# Substitutions in a nanobody against phage tail assembly chaperone G

The starting design was a 118-residue nanobody (VHH), modelled with all three CDR loops against a largely helical surface of phage tail assembly chaperone G from Lactobacillales. The target sequence may represent one domain of that protein.

Target sequence: MAISISFKVDGKMNTFKKDDIYFSDNIRAVKHTIVQSKFYNSDDPTPEKYEEMQDDFCEMIADIFNNEFSADQFKRGLSLSSHKKAEEIFTLALGGKVKKDEKEKK

Starting nanobody: EVQLVESGGGVVQPGGSLRLSCAASGFTISRYYMAWYRQAAGIERELIASISPFDVTYYVDSVKGRFTISRDNSENTMYLQMNSLRAEDTGLYYCARQSGPFIPNGYWGQGTLVTVSS

Predicted structure:
């Protein structure tokens, strides 16, 4: 279950790869769902609570990639158009199957 | 007040197609994970498809390649396009607001019935 993610670091695109999703990655993704539930079940969703949830998402992705990058590097370098790949990794770590990924061309 | 109203169910022959709609009010669907569930007689309601605020989709294996979840944010409406329908697709179809890809957050529609029969 190899995964990869690409985003800009210091203005240049970098690709980070991982050979498999491990049980520790599943645990980390499940912890993020608890954070998501607090936000999405809230009657008073503030911008600060939204940011806290998204900061935890970025920490989760960094943790899954063994902190080869920091959450802040990921947050600052990921384009909104590329955010879909990060959410696919989250779904995969939860044990779900994702829709066919966009093929990478060499 | 959060409300979800499904429509588009009906009777169709095997191999046919239907498009379900879920009209949402009281919240903006683009800000939430949304999902479709189905319930066959005597069985627990099962997740069949979900869509994230960033349009990441998930499908269970039994519908992958046949069903497509989508939404129209300008109409605050989610859709399920169902193609190549089979008898085992018969059931009540519910839309739900979610707190994650697999986690409902307590708001459901009333359900719309899909019957696939000869």
């Amino acid at each position: 279950m190899a995964i990869s993610i690409s985003f800009k670091v210091d203005g240049k695109m970098n690709t980070f790869k991982k050979d498999d999703i491990y049980f520790s990655d599943n645990i980390r993704a499940v912890k993020h769902t608890i954070v998501q539930s607090k936000f999405y079940n809230s009657d008073d969703p503030t911008p600060e609570k939204y940011e806290e949830m998204q900061d935890d998402f970025c920490e989760m992705i960094a943790d899954i990639f063994n902190n080869e990058f920091s959450a802040d590097q990921f947050k600052r370098g990921l384009s909104l158009s590329s955010h879909k790949k990060a959410e696919e990794i989250f779904t995969l770590a939860l044990g779900g199957k994702v829709k066919k990924d966009e093929k990478e061309k060499k | 007040e959060v409300q979800l109203v499904e429509s588009g169910g009906g009777v169709v022959q095997p191999g046919g197609s239907l498009r379900l709609s879920c009209a949402a009010s009281g919240f903006t669907i683009s800000r939430y994970y949304m999902a479709w569930y189905r319930q066959a007689a005597g069985i627990e309601r099962e997740l069949i498809a979900s869509i994230s605020p960033f349009d990441v989709t998930y499908y269970v294996d039994s519908v992958k390649g046949r069903f497509t979840i989508s939404r129209d944010n300008s109409e605050n409406t989610m859709y399920l396009q169902m193609n190549s329908l089979r008898a085992e697709d018969t059931g009540l179809y519910y839309c739900a607001r979610q707190s994650g890809p697999f986690i409902p957050n307590g708001y459901w529609g009333q359900g719309t019935l899909v019957t696939v029969s000869s």

Every structure and binding outcome here was computed, and nothing was measured. Residues are numbered sequentially along each chain, without an antibody numbering scheme.

In CDR1, Y32 and Y33 lay against target Y40, and Y33 also hydrogen-bonded to target Q36. CDR2 covered a more charged stretch: S52 hydrogen-bonded to target E87, F54 rested on target H83 and E87, V56 met target K84, E87 and E88, and Y58 touched target T91.

CDR3 spanned both regions. S99 sat against target S37 and hydrogen-bonded to target N41, N105 bonded to the backbone of target Y40, and I103 touched target T33. P101 made nonpolar contact with target F90 and L94, while F102 lay over target T91, L94 and G96. This design served as the first reference, meaning the best design so far, on which a round was built and against which it was judged.

## Round 1: D55G/Y58F/S99N

The D55G/Y58F/S99N variant ranked lower than the reference. Glycine gave up the faint contact of D55 with target K84, while F58 stayed on target T91. N99 hydrogen-bonded to target S37 as well as N41, but binder N105 lost its bond to the backbone of target Y40. The cost could not be assigned to any one substitution, and the set was dropped.

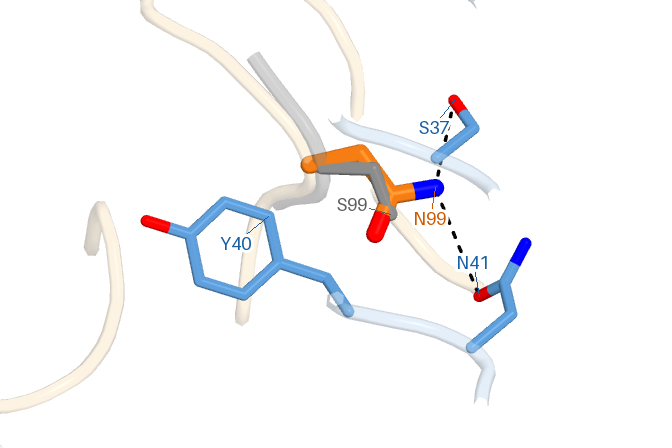
Binder S99N, with the old side chain in gray, the new one in orange, and target S37, Y40 and N41 in blue. Throughout, dashed lines are the polar contacts of just the one model drawn; the text counts only contacts that most of the models share.

## Round 2: Y33N/F54W/D55Q

With Y33N/F54W/D55Q, the design scored far below the reference. It could not be placed reliably on the target, so its contacts were unknown. Asparagine removed the ring that had lain on target Y40, and tryptophan added bulk beside target H83 and E87. Either might have upset the fit, as might removing the charge of D55 near target K84.

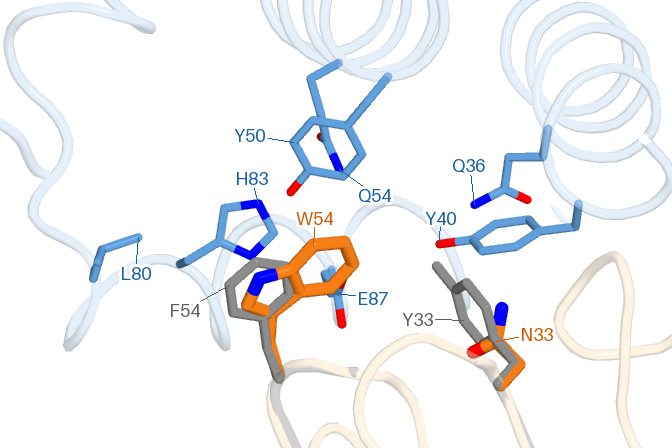
F54W and Y33N overlaid on the reference pose, with target Q36, Y40, Y50, Q54, L80, H83 and E87.

## Round 3: Q98R

Q98R alone was predicted to be strongly deleterious. This CDR3 glutamine had only grazed target Y40, yet the variant had no dependable binding geometry. The contacts did not explain so large an effect, though a longer, charged side chain may have disturbed the shape of the loop.

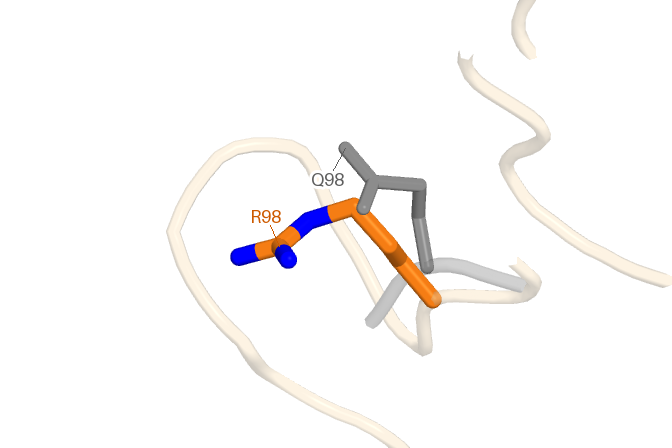
Q98R superimposed on the reference pose, with no target residue near enough to be drawn.

## Round 4: Y33P/D55G/V56A

The modelled interaction became much weaker with Y33P/D55G/V56A, and no trustworthy complex emerged. Proline could reproduce neither the hydrogen bond from Y33 to target Q36 nor its aromatic contact with target Y40, and it restricts the backbone. That was a plausible cause, but CDR2 had also lost side-chain bulk near target K84.

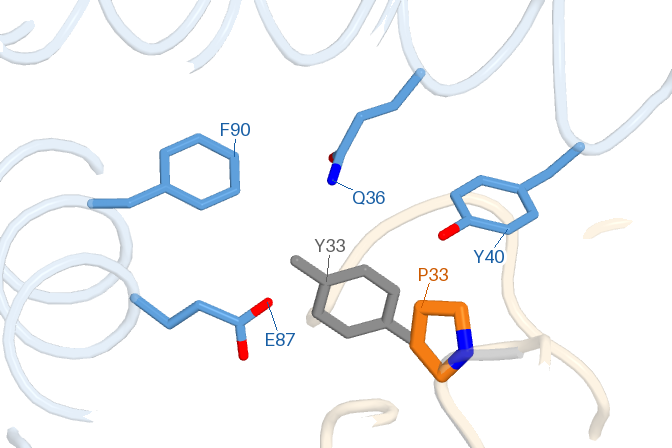
Y33P laid onto the reference pose, beside target Q36, Y40, E87 and F90.

## Round 5: V56Y/T57E/F102Q

V56Y/T57E/F102Q ranked far lower, with its position on the target unresolved. In CDR2, a large ring replaced the valine beside target K84, E87 and E88, and a negative charge replaced T57, which had made no lasting contact. In CDR3, a polar amide replaced the ring covering target T91, L94 and G96. Crowding and lost nonpolar contact were both possible causes.

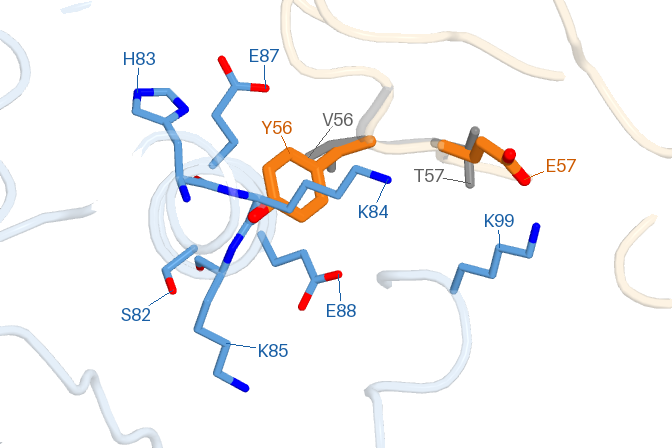
V56Y and T57E mapped onto the reference pose, with target S82, H83, K84, K85, E87, E88 and K99.

## Round 6: Y33W

The single substitution Y33W scored far below the reference and left the binding mode uncertain. Tyrosine had combined a hydrogen bond to target Q36 with packing against target Y40. Tryptophan is larger and lacks the hydroxyl, which suggested that this CDR1 site needed more than aromatic character. The starting design remained the reference.

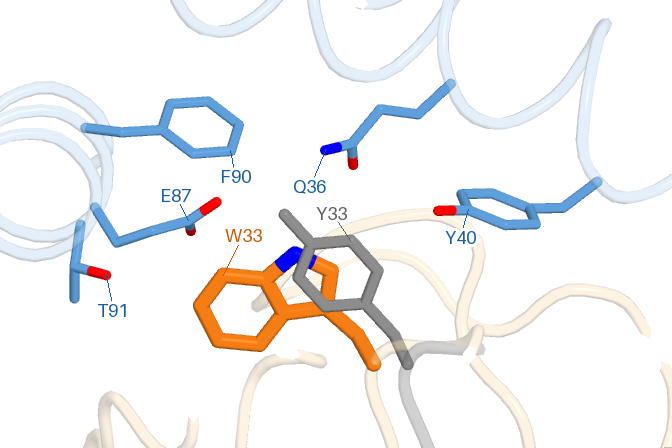
Y33W among target Q36, Y40, E87, F90 and T91.

## Round 7: V56A/Y58F/S99N

V56A/Y58F/S99N ranked higher and became the reference. A56 kept contact with target K84 and E87 but no longer reached E88. F58 held target T91 and extended to G96 and K97. N99 preserved the serine's contact with target S37 and its hydrogen bond to target N41, and added packing against target Y40.

Binder N105 again lost its bond to the target backbone, so that loss alone did not decide the ranking. Round 1 had shared Y58F/S99N, which pointed to a benefit from V56A, a penalty from D55G, or both.

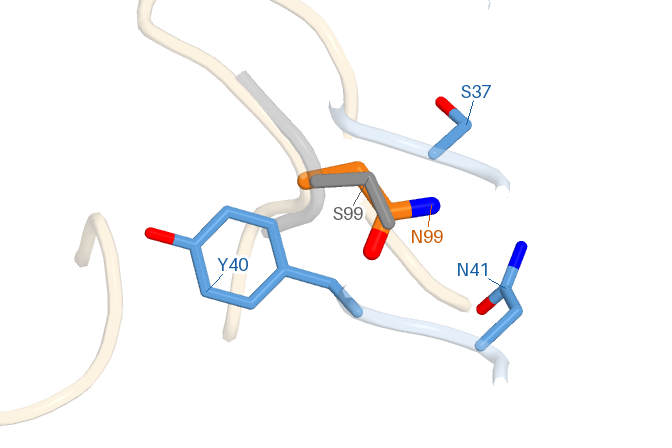
S99N alongside target S37, Y40 and N41.

## Round 8: S52I/F54N/Y59F

Together, S52I/F54N/Y59F were predicted to be highly deleterious, and the variant found no convincing placement. Isoleucine put a branched hydrocarbon where serine had just reached the acidic target E87. Asparagine removed the ring now resting on target L80 and H83, and Y59F deleted the hydroxyl from a residue touching target K99. These CDR2 effects could not be separated.

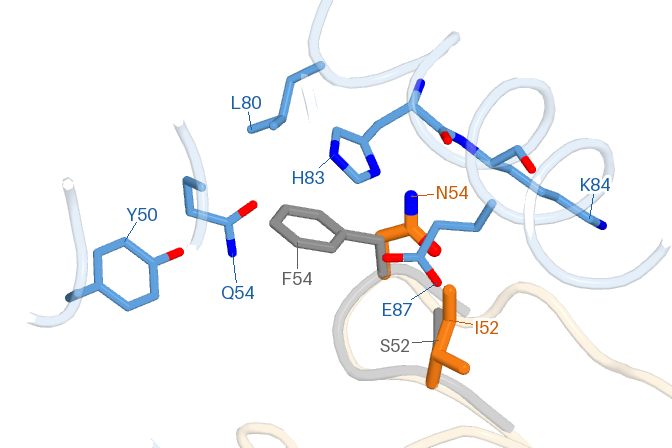
F54N and S52I overlaid on the reference pose, with target Y50, Q54, L80, H83, K84 and E87.

## Round 9: R31I

R31I made the modelled interaction stronger and was carried forward. The CDR1 arginine had only brushed target Y40, whereas isoleucine lay against target F39 and used its own backbone to hydrogen-bond to target Y40. A compact hydrophobic residue probably suited this aromatic patch better than a flexible cation, and it may have helped the main chain settle closer.

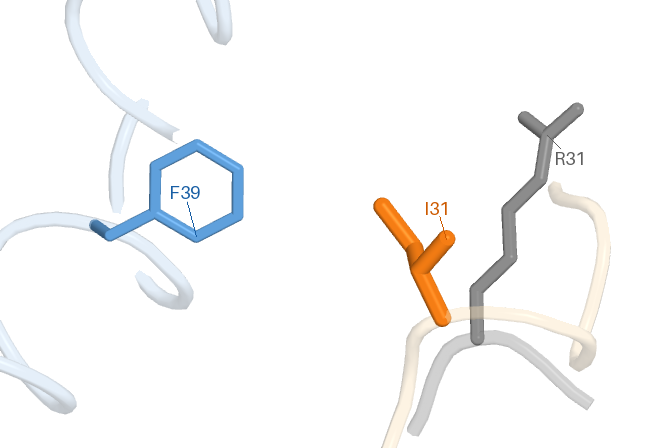
R31I next to target F39.

## Round 10: N99Y

After N99Y, the design ranked far lower and had no well-defined pose. The CDR3 asparagine had hydrogen-bonded to target S37 and N41 while fitting against target S37 and Y40. Tyrosine was probably too large for that space, with its hydroxyl too far out to substitute for the amide.

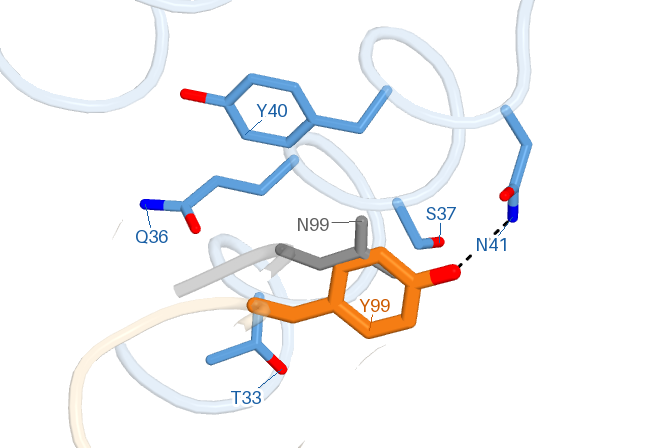
N99Y with target T33, Q36, S37, Y40 and N41.

## Round 11: Y33T/S52T/I103L

Y33T/S52T/I103L scored far below the reference, and its contacts could not be assigned with confidence. By this point Y33 hydrogen-bonded to target Q36 and E87 and lay against target Y40 and E87, a span that threonine was unlikely to cover. S52T added a methyl group next to target E87, while I103L reshaped a residue only loosely touching target S37. Losing the tyrosine was a likely contributor, but was not isolated.

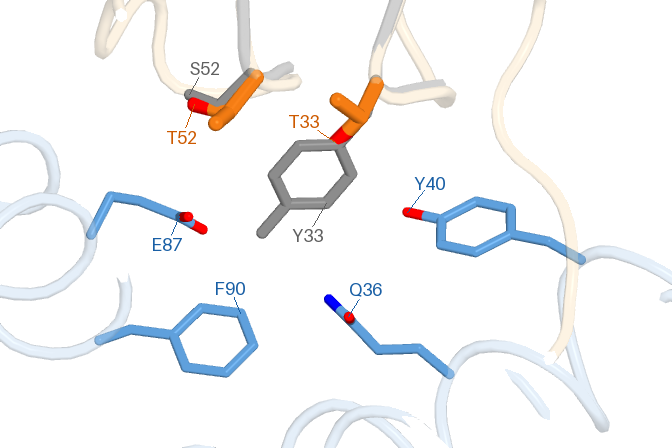
Y33T and S52T placed on the reference pose, near target Q36, Y40, E87 and F90.

## Round 12: P101G/F102P/N105F

The CDR3 substitutions P101G/F102P/N105F greatly weakened the modelled interaction, leaving no reliable complex. P101 had covered target F90 and L94, and F102 had covered target T91, L94 and G96, while N105 had only skimmed target Y40 and N41. Shifting the proline and introducing glycine probably altered both the loop's shape and its nonpolar face, though N105F could also have contributed.

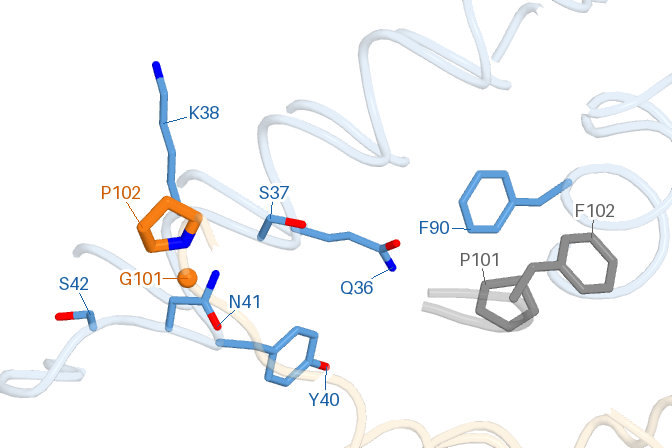
F102P and P101G superimposed on the reference pose, with target Q36, S37, K38, Y40, N41, S42 and F90.

## Round 13: A56Q

A56Q was predicted to be deleterious and was not kept. Glutamine retained the alanine's contacts with target K84 and E87 and also reached E88. Touching more of the target therefore brought no advantage, perhaps because a long, flexible side chain was costly to fit between CDR2 and this charged helix.

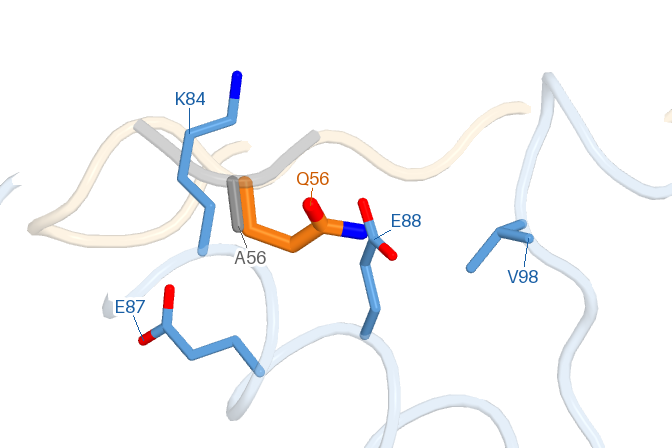
A56Q beside target K84, E87, E88 and V98.

## Round 14: G100S

G100S scored above the reference and was adopted. Glycine had made only marginal contact with target Q36, whereas serine rested against target T33. The small side chain may have filled a gap at the helix surface, and replacing glycine may also have made CDR3 less flexible.

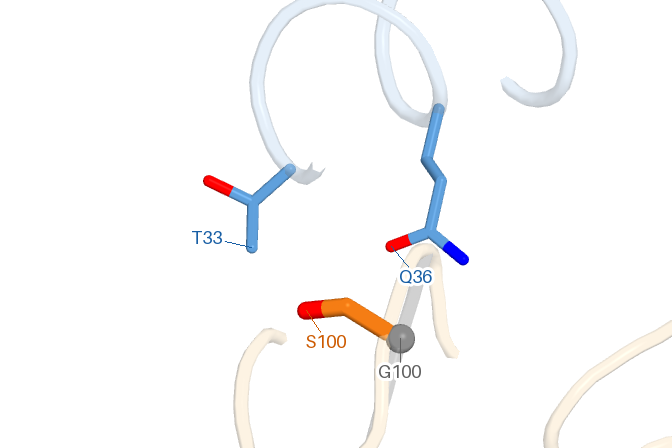
G100S near target T33 and Q36.

## Round 15: S52N

With S52N, the design ranked far lower. Locally the change looked favorable, since asparagine kept the serine's contact with target E87 and added a hydrogen bond to it. Elsewhere, however, Y33 came off target Y40, F58 came off target T91, and N105 lost the hydrogen bond it now made to target N41. The larger CDR2 residue appeared to gain its bond at the expense of the wider fit.

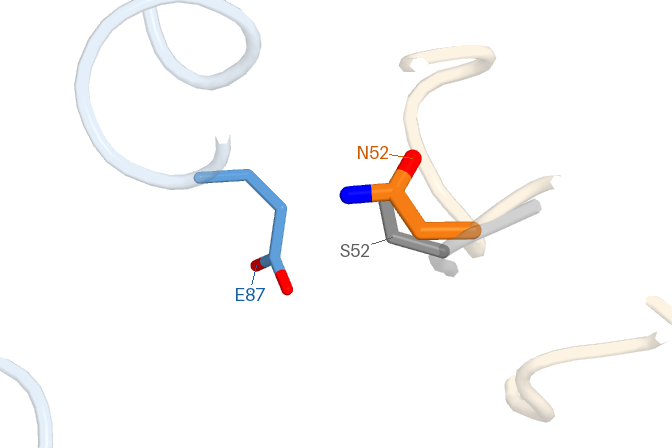
S52N and target E87.

## Round 16: A56V

The reversion A56V made the modelled interaction weaker, so alanine stayed. Valine touched target E88 in addition to K84 and E87, but binder Y33 and S52 both lost their packing against target E87, and F58 traded target T91 for K97. This isolated a preference for alanine over valine. Taken with A56Q, it suggested that a small residue here let its neighbors sit closer to the helix.

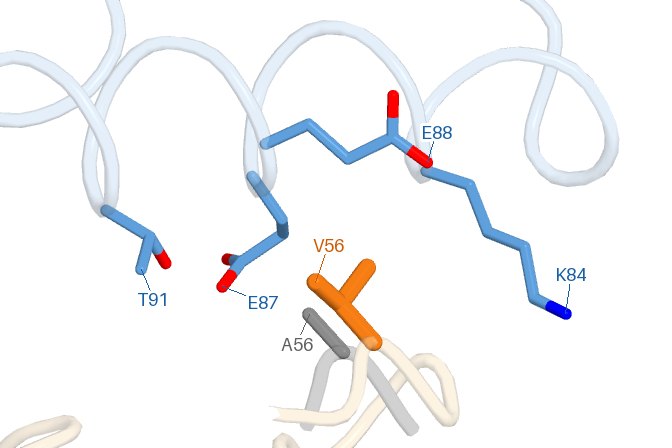
A56V with target K84, E87, E88 and T91.

## Round 17: I31N/Q98H/S100G

I31N/Q98H/S100G scored far below the reference. I31 no longer touched target F39 but still made its backbone hydrogen bond to target Y40, which shrank to a faint contact with N31. G100 gave up target T33 and only grazed Q36, while neither Q98 nor H98 engaged the target steadily. Binder N105 also lost its bond to target N41, although F58 gained target K97. Undoing the gains at binder positions 31 and 100 fitted the result, but an indirect cost from Q98H remained possible.

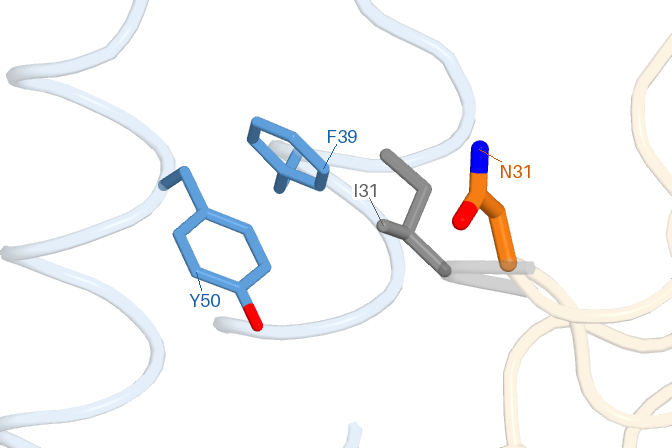
I31N shown with target F39 and Y50.

## Round 18: N99L

N99L ranked lower, and asparagine was retained. Leucine, similar in size, still lay against target S37 and Y40 but could not hydrogen-bond to target S37 or N41. A new contact between binder P101 and target T91 did not make up the difference. The penalty was milder than for tyrosine, suggesting that this site depended on a modest size and gained further from polar bonding.

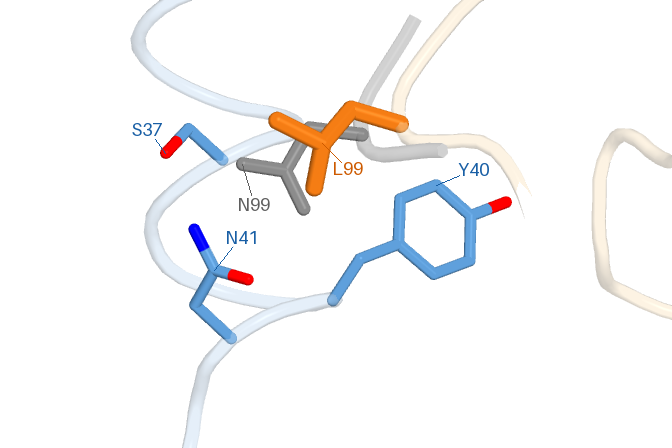
N99L beside target S37, Y40 and N41.

## Round 19: F54H

F54H was predicted to be beneficial and entered the reference. Phenylalanine had rested on target L80 and H83. Histidine instead lay along target H83, K84 and E87, hydrogen-bonded to H83 and E87, and also made a backbone hydrogen bond to E87. Its ring can both donate and accept hydrogen bonds, which probably suited this polar surface.

Nearby, S52 regained a hydrogen bond to target E87, and A56 reached target E88, so touching E88 was unlikely to be the problem with valine or glutamine. Binder Y33 gained contact with target F90 while losing its packing on target Y40 and its bonds to target Q36 and E87.

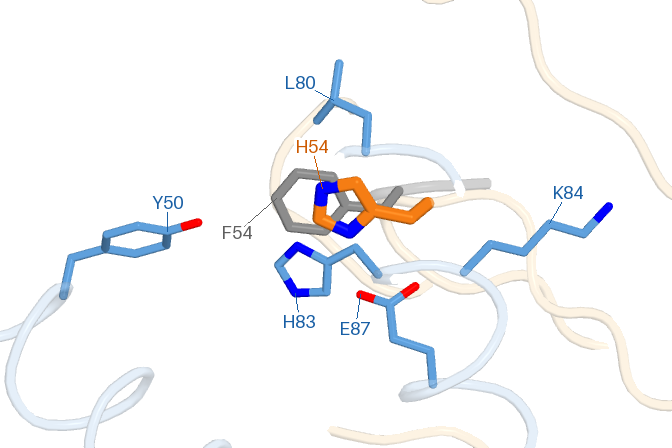
F54H among target Y50, L80, H83, K84 and E87.

## The design with R31I/F54H/V56A/Y58F/S99N/G100S

The best design overall carried R31I/F54H/V56A/Y58F/S99N/G100S. It ranked far higher than the start, and its interface was predicted with confidence.

Final nanobody: EVQLVESGGGVVQPGGSLRLSCAASGFTISIYYMAWYRQAAGIERELIASISPHDATFYVDSVKGRFTISRDNSENTMYLQMNSLRAEDTGLYYCARQNSPFIPNGYWGQGTLVTVSS

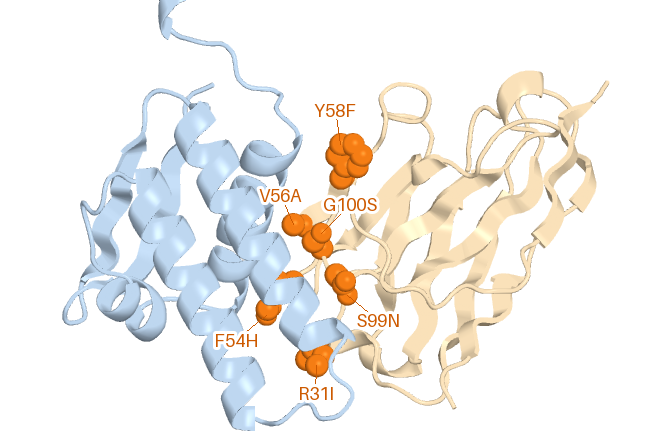
The whole final complex, with the target in pale blue, the binder in pale orange and the side chains that differ from the start as orange spheres.

## What the predictions favored against this target

Along target H83, K84, E87 and E88, the predictions favored a polar ring flanked by small residues in CDR2: histidine at binder position 54, serine at 52 and alanine at 56. Larger residues at 52 or 56 ranked lower even when they added local contacts. Binder F58 covered target T91, although its advantage over tyrosine was never tested alone.

Around target S37, Y40 and N41, they favored a compact hydrogen-bonding residue at binder position 99, where asparagine scored above leucine and far above tyrosine. Binder S100 and I103 rested on target T33, and N105 bonded to target N41 and the Y40 backbone. In CDR1, hydrophobic I31 was preferred to arginine, ending against target Y50 with its backbone bonded to target Y40, which binder Y32 also touched.

The patch formed by target F90, T91 and L94 was covered by the rings of binder Y33, P101 and F102. Every variant that altered them ranked far lower, though only Y33 was changed alone, and its partners shifted as the design evolved. The predictions thus favored keeping these rings, and avoiding arginine at binder position 98, extra bulk at 52 and 56, and a large or nonpolar side chain at 99.